The target was a NUDIX hydrolase from Clostridium.

Target sequence: MEKRIVVVVKGIIKFKNKLLIVKRSDNDDVCPGEWEFPGGKIDFGERPEDALIREIGEEVGLAIKIEGILYTWTTMLNKYKQYIGLNYFCISESDHVTISFEHSDYKWVDEKEIKEYIKDEDILNKLRKIDLDNNKI

Starting minibinder: GEEIEDLPEDQEDALLQLMRKGPTEEELRALLEKNAKKRFPGDEAAQAEAVRVHLAANLEVMKKQ

Predicted complex (target, then binder):
């Protein structure tokens, strides 16, 4: 079997002092109702930032300004397929979310609240790099 | 290596989320069994084969991480 790489883009989207998280749909067989950052796969030939703007518009109905990459990650799905994630810090001028069928809920969370939803300490440490008052990494 | 087919998109996404957490073998097997029952309802032989093939492919990368 041919080895493949899949690239996903995720938006860590700020409105005022809060970040947007979305809840996975309940039809997920494992980790139903888990919270994550919105985003999706890039299409072949698509620039990563264009993919993120498209995915965020589709999934949560927001227009965003991309400030930069906060962190990347990689996971081997199996011996033939590798996922690479590009997680961008983004600014929205609106908190009006229109959620798509892919997610069952959304929430705007501040620094104290996010620990109730995102349990991975490595991710939480990366989020602490954001200067929310100045919209900078 | 043994050939494997792509999972349905929702099942691949669930597998990805699990692999990102660094699952135990037992957690991985549980997901694969649940997925196989959904893909091959009532067909225990097809379920067992799907679990065997995917588990082998996933375990290989778990040992390297």
């Amino acid at each position: 079997m041919e080895k493949r790489i899949v690239v996903v883009v995720k938006g860590i989207i700020k409105f005022k002092n809060k970040l947007l998280i979305v809840k996975r749909s309940d039809n997920d067989d494992v980790c139903p109702g888990e919270w994550e950052f919105p985003g999706g796969k890039i299409d072949f030939g698509e620039r990563p930032e264009d993919a993120l703007i498209r995915e965020i518009g589709e999934e949560v109905g927001l227009a965003i300004k991309i400030e930069g990459i906060l962190y990347t990650w990689t996971t081997m799905l199996n011996k033939y397929k590798q996922y690479i994630g590009l997680n961008y810090f983004c600014i929205s001028e609106s908190d009006h979310v229109t959620i798509s069928f892919e997610h069952s809920d959304y929430k705007w969370v501040d620094e104290k609240e996010i620990k109730e939803y995102i349990k991975d300490e490595d991710i939480l440490n990366k989020l602490r790099k954001i200067d929310l008052d100045n919209n900078k990494i | 290596g043994e050939e494997i087919e792509d999972l349905p998109e929702d099942q691949e996404d669930a597998l990805l989320q699990l692999m990102r957490k660094g699952p135990t073998e037992e957690e991985l097997r549980a997901l694969l069994e649940k997925n196989a029952k959904k893909r091959f309802p009532g067909d225990e032989a097809a379920q067992a084969e799907a679990v065997r093939v995917h588990l082998a492919a996933n375990l290989e990368v778990m040992k390297k991480q």

All structures and binding outcomes here were estimated by computation, and none was measured.

## Design 1

With Ile4Tyr, Asp6Met, Ala14Asp and Leu15Pro in place, the binder was predicted to fall far short of the starting design. No reliable pose emerged. Originally, Ile4 lay against target Asn78 and Tyr80, Asp6 formed salt bridges with target Arg4 and Lys81, and Leu15 rested on target Leu77. Losing that acid and putting proline into helix 1 were both plausible causes.

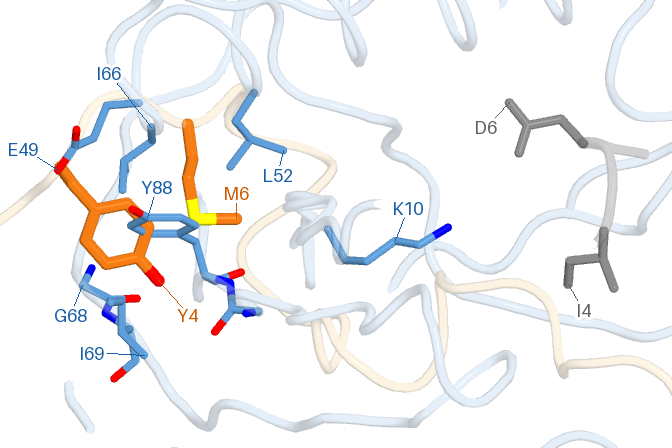
Ile4Tyr and Asp6Met overlaid on the earlier pose near target Lys10, Glu49 and Tyr88, with old side chains gray, new ones orange and target residues blue. Only one of the repeated predictions is pictured each time, with dashes for its possible hydrogen bonds; the text goes by what most predictions agree on, which may be fewer bonds.

## Design 2

Modelling Asn35Gln suggested better binding, and this design became the incumbent. Neither amide made a steady target contact from this spot in helix 2. Elsewhere, binder Gln17 picked up target Cys31, while binder Asp13 came near the like-charged target Asp28. The benefit was presumably indirect, and the contacts did not clearly explain it.

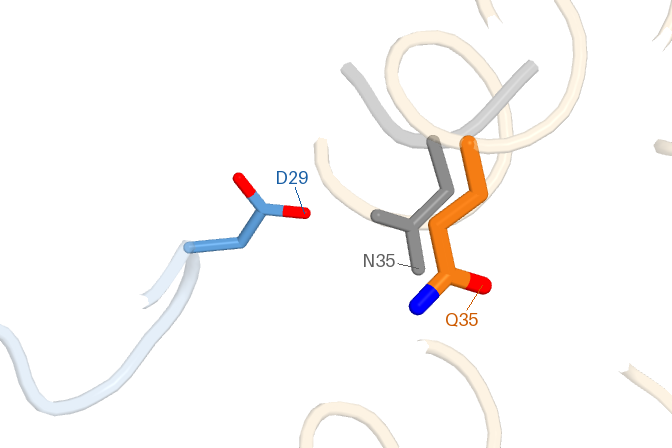
Asn35Gln, shown with target Asp29.

## Design 3

The bottom line on Ala14Leu, Leu15Asn, Arg20Ile and Lys38Ile was much poorer predicted binding. The binder could not be placed with confidence. In the incumbent, Ala14 touched target Val30, Leu15 covered target Leu77, Arg20 lay along target Trp73 and Thr75, and Lys38 paired with target Asp29. Making a hydrophobic contact polar or removing the salt bridge could have hurt, as could extra bulk at position 14.

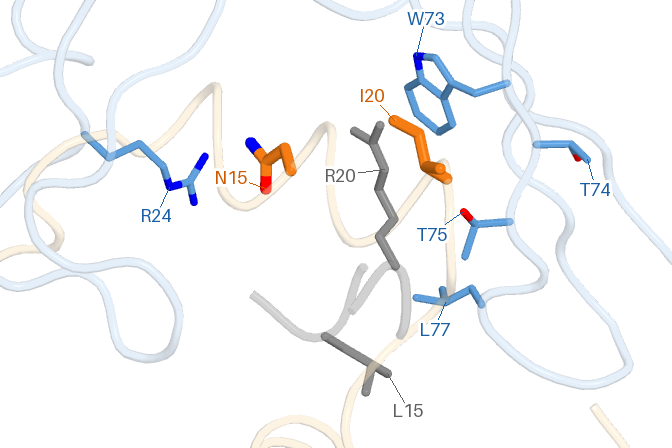
Arg20Ile and Leu15Asn overlaid on the earlier pose, with target Trp73, Thr75 and Leu77.

## Design 4

For Ile4Val, Glu12Arg and Lys21Met, expected binding went down sharply. The pose became uncertain. From helix 1, Glu12 had made a salt bridge to target Lys81 and a hydrogen bond to target Tyr83, and Lys21 had paired with target Glu34. Arginine would probably repel that target lysine, and methionine offered the glutamate no charge, though neither change was tested alone.

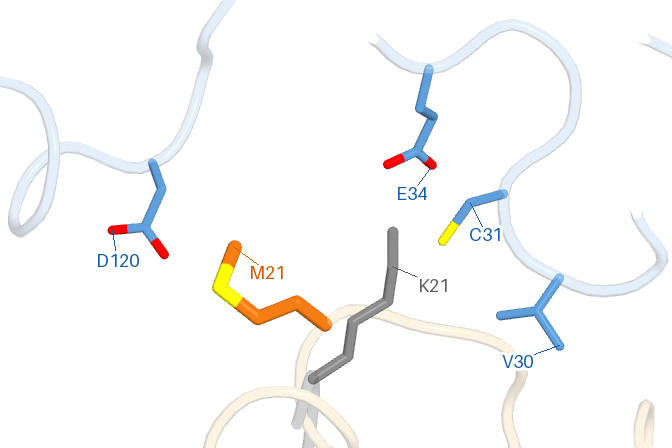
Lys21Met overlaid on the earlier pose, with target Val30, Cys31 and Glu34.

## Design 5

The call for Glu2Met, Met19Val and Val61Leu was a large drop in predicted binding. No convincing complex formed. Val61 in helix 3 had nestled against target Met76, Asn78 and Lys79, where a longer leucine might have fitted poorly. Binder Met19 had only grazed the target, but valine could have weakened helix 1. Binder Glu2's hydrogen bond to target Tyr80 involved backbone, so it offered little explanation.

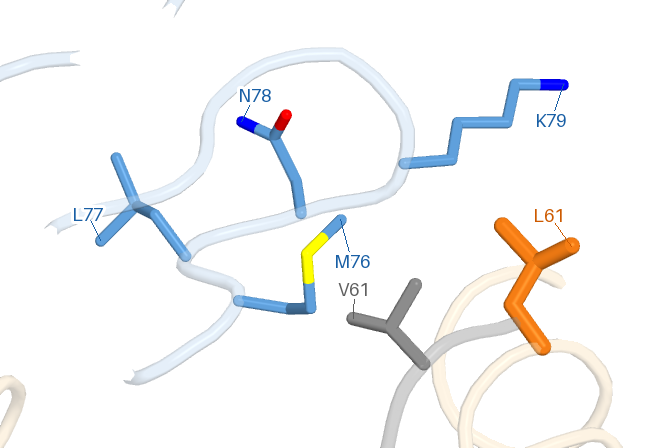
Val61Leu overlaid on the earlier pose, with target Met76 through Lys79.

## Design 6

With Ile4Pro in place, the binder appeared to match the incumbent in predicted binding, and the change was not kept. Proline sat against target Tyr80 as isoleucine had, and binder Glu3 joined it there. The N-terminal loop evidently had room for proline's constrained backbone.

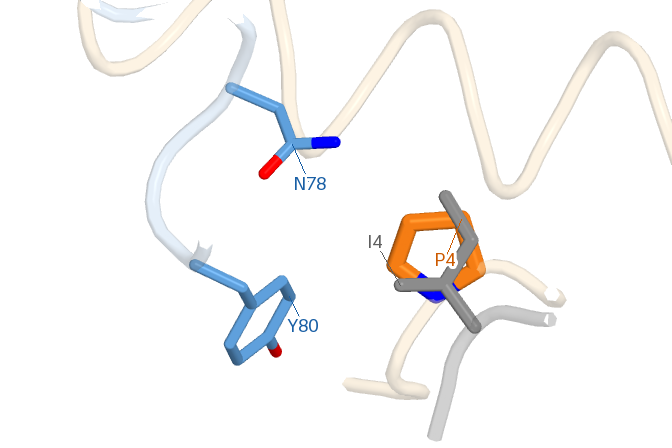
Ile4Pro beside target Asn78 and Tyr80.

## Design 7

Modelling Glu2Asn, Glu12Asp, Met19Gln and Arg20Tyr suggested far poorer binding. There was no dependable pose to inspect. Aspartate kept the charge of Glu12 but, being one methylene shorter, may not have reached both Lys81 and Tyr83 on the target. A rigid ring also replaced the flexible Arg20 beside target Trp73 and Thr75, so the cause stayed open.

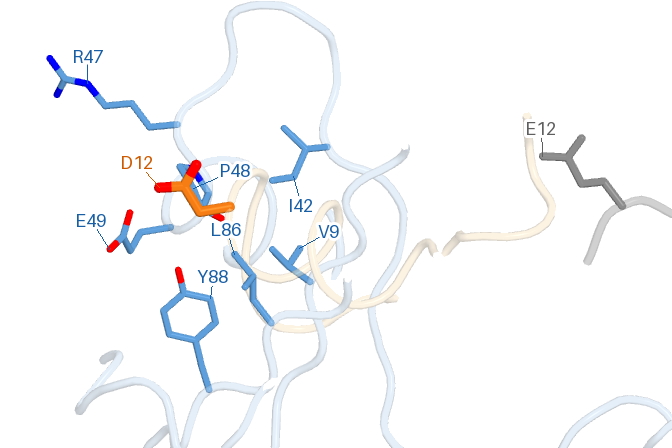
Glu12Asp overlaid on the earlier pose, with target Ile42, Arg47 and Glu49.

## Design 8

Asp6Gln, Leu16Trp and Asn58Val added up to much weaker predicted binding. The binder's placement was unreliable. Leu16 in helix 1 had fitted against target Thr75 and Tyr83, where tryptophan may have been too large. Neutral glutamine could not replace Asp6's two salt bridges, and valine lacked the amide with which Asn58 had hydrogen-bonded to the backbone of target Leu77. These effects could not be separated here.

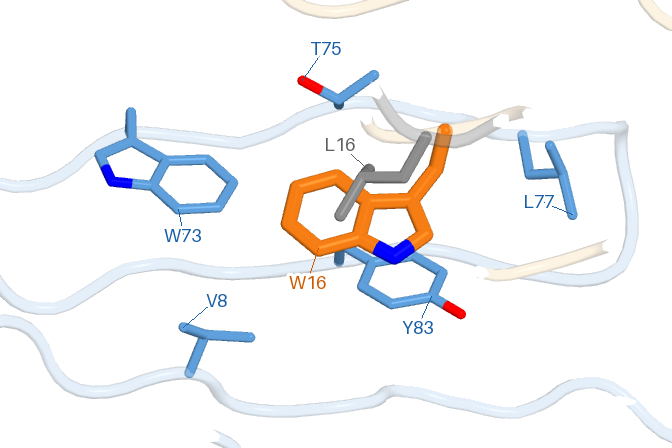
Leu16Trp among target Trp73, Thr75, Leu77 and Tyr83.

## Design 9

For Leu15Arg, Lys38Arg, Asn58Gly and Glu60Gln, computed binding fell steeply. No pose was trustworthy. Arginine put a charge where Leu15 had met the nonpolar target Leu77, probably a poor match. In helix 3, glycine may have loosened the fold, and glutamine gave up Glu60's salt bridge to target Lys79.

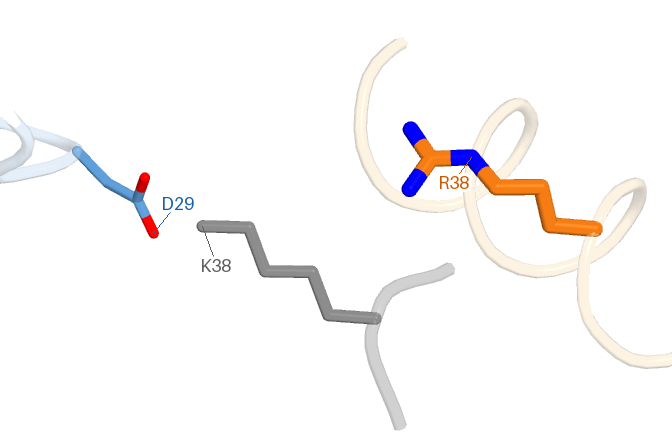
Lys38Arg overlaid on the earlier pose, with target Asp29.

## Design 10

The call for Ile4Met was essentially flat predicted binding, so the incumbent stayed. Methionine took over isoleucine's contact with target Tyr80. As with proline, the aromatic ring seemed to accept a nonpolar partner without much preference for its shape.

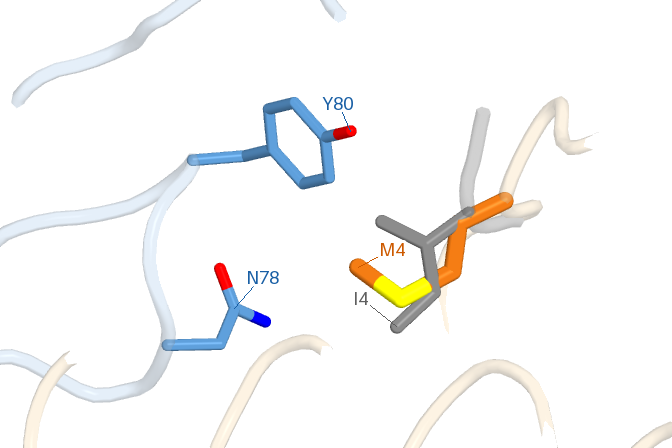
Ile4Met beside target Asn78 and Tyr80.

## Design 11

With Glu9Leu, Asp13Gly, Leu16Gln and Ala57Gly in place, the binder was expected to underperform the incumbent badly. It found no well-defined position. Asp13 had formed a salt bridge with target Arg24, and Leu16 had offered a hydrophobic surface to target Thr75 and Tyr83. Neither replacement supplied that chemistry, and glycines in helices 1 and 3 may also have cost stability.

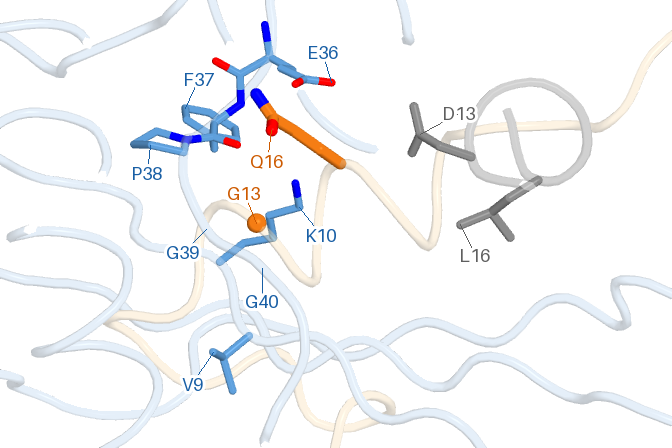
Leu16Gln and Asp13Gly overlaid on the earlier pose, with target Lys10, Glu36 and Phe37.

## Design 12

Modelling Glu12Asp, Leu18Met and Met19Asn pointed to much poorer binding. The pose was again unresolved. This was the second setback involving a shorter acid at position 12, consistent with glutamate's reach to target Lys81 and Tyr83 mattering. However, both designs also made binder Met19 polar, and this one altered Leu18, which had leaned on target Val30.

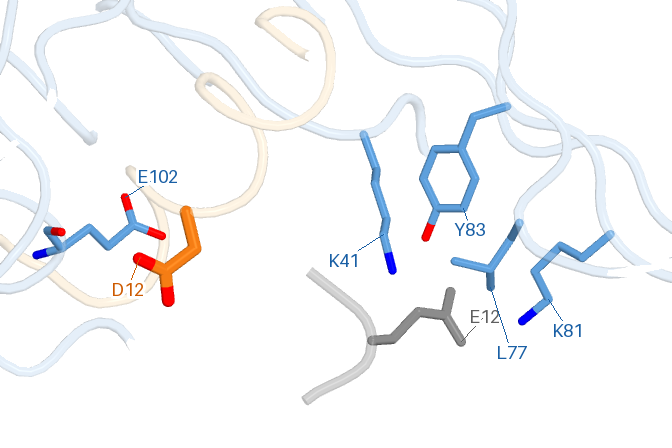
Glu12Asp overlaid on the earlier pose, with target Leu77, Lys81 and Tyr83.

## Design 13

The bottom line on Gln17Arg, Arg20Gln and Ala57Ser was improved predicted binding, and all three joined Asn35Gln in the incumbent. Arg17 in helix 1 kept glutamine's contacts with target Arg24 and Cys31 and added salt bridges to target Asp28 and Glu36. Those acids plausibly outweighed the repulsion from target Arg24. Gln20 held on to target Thr75 but lost target Trp73. In helix 3, Ser57 hydrogen-bonded to the backbone of target Lys79, in place of alanine's backbone-to-backbone bond. No single change could be given the credit.

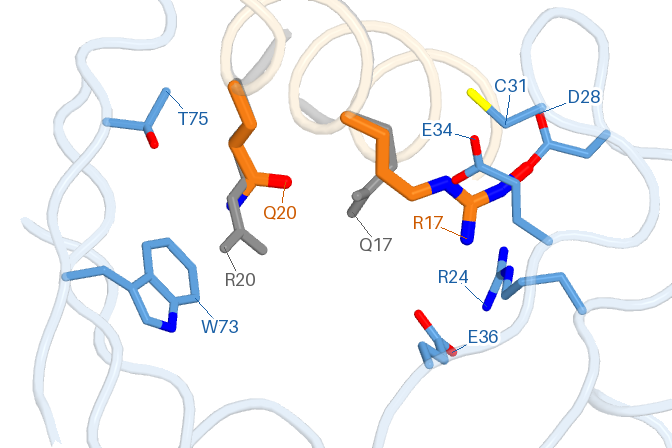
Gln17Arg and Arg20Gln with target Arg24, Asp28, Glu36, Trp73 and Thr75.

## Design 14

For Ile4Pro, Glu9Asp, Leu28Ala and Asn58Val, expected binding went up, and all four were carried forward. Pro4 kept the contact with target Tyr80, again joined by binder Glu3. Val58 gave up the hydrogen bond to target Leu77 and only brushed the surface, but neighbouring Ser57 gained a backbone-to-backbone bond with target Lys79, perhaps in compensation. Position 9 still only skimmed target Lys41, position 28 still had no steady contact, and binder Arg17 lost target Cys31. Proline alone had been neutral earlier, and the contacts left the source of the gain unclear.

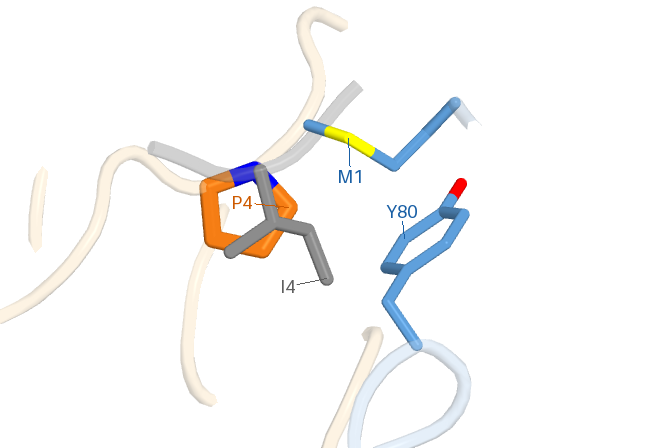
Ile4Pro with target Met1 and Tyr80.

## Design 15

The call for Asp6Asn, Leu16Phe, Glu60Arg and Gln65Ser was lower predicted binding. Asn6 lost the salt bridges to target Arg4 and Lys81, and Arg60 set a positive charge beside target Lys79, where glutamate had formed an ion pair. Phe16 kept leucine's contacts and reached target Trp73, while binder Glu12 stopped packing against target Tyr83. Ser65 lost only a glancing contact with target Met76. Poorer charge pairing seemed the likeliest explanation, although no change was isolated.

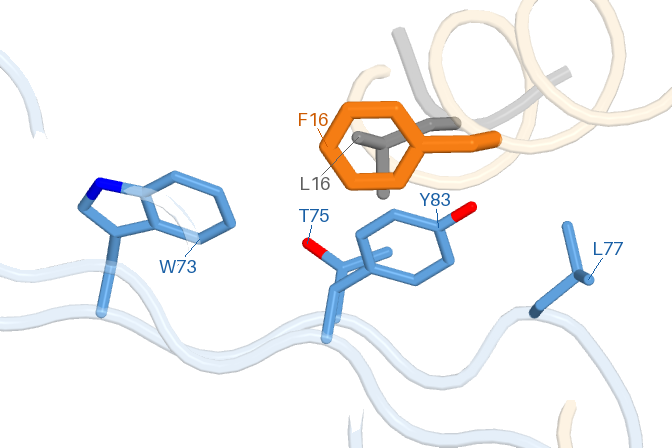
Leu16Phe among target Trp73, Thr75, Leu77 and Tyr83.

## Design 16

With Ala14Ser, Leu18Ile and Ser57Asp in place, the binder was predicted to trail the incumbent by a wide margin. It could not be positioned reliably. Ser57 had made two hydrogen bonds to the backbone of target Lys79, and a carboxylate could not donate one as a hydroxyl could. The other two changes may have disturbed the fit of helix 1 around target Val30.

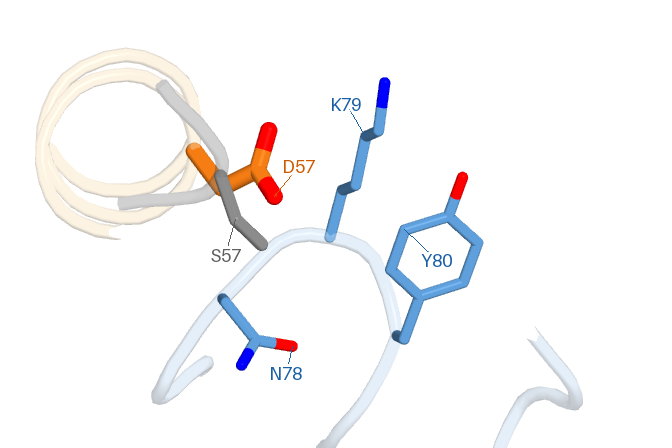
Ser57Asp beside target Asn78, Lys79 and Tyr80.

## Design 17

Modelling Ala14Met suggested far weaker binding. This one change was enough to leave the pose uncertain. Alanine in helix 1 had made only slight contact with target Asp28 and Val30, so its value probably lay in being small beside that loop. The designs carrying aspartate, leucine or serine here had also fared badly, though always with other changes.

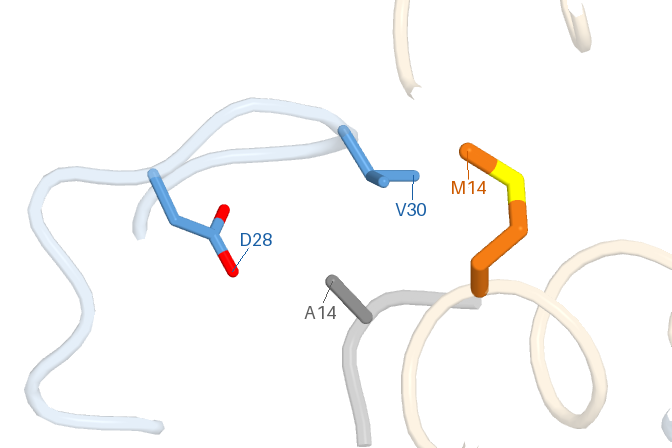
Ala14Met overlaid on the earlier pose, with target Asp28 and Val30.

## What the target wanted

Design 14 was the best overall, with a confidently modelled interface and far better predicted binding than the start. It carried Ile4Pro, Glu9Asp, Gln17Arg, Arg20Gln, Leu28Ala, Asn35Gln, Ala57Ser and Asn58Val.

Final minibinder: GEEPEDLPDDQEDALLRLMQKGPTEEEARALLEKQAKKRFPGDEAAQAEAVRVHLASVLEVMKKQ

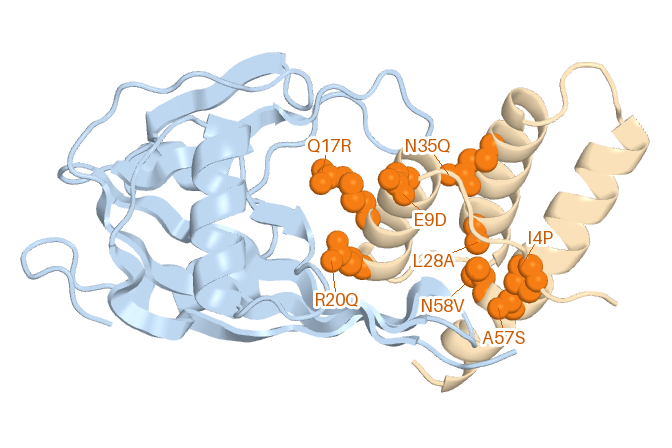
The final complex, with the target pale blue, the binder pale orange and side chains that differ from the start as orange spheres.

The predictions favored matched charges. Binder acids at 6, 12 and 60 met the target's Arg4, Lys81 and Lys79, with Glu12 also hydrogen-bonding to target Tyr83. Basic residues suited the target's acidic loops: binder Arg17 ended up paired with target Glu34 and Glu36, Lys21 with target Glu34, and Lys38 with target Asp29.

They also favored moderately sized nonpolar side chains: Leu15 on target Leu77, Leu16 on target Thr75 and Tyr83, Leu18 and Leu31 on target Val30, and Val61 by target Met76. Serine at binder position 57 suited the backbone of target Lys79. Position 4 accepted isoleucine, proline or methionine against target Tyr80, and the hydrogen bond from position 58 was dispensable.

The clearest thing to avoid was bulk at binder position 14. With less certainty, because the changes came in groups, the predictions also disfavored removing or reversing the acids at 6, 12 and 60, shortening Glu12, replacing Leu15, Leu16 or Met19, and putting glycine or proline into the helices.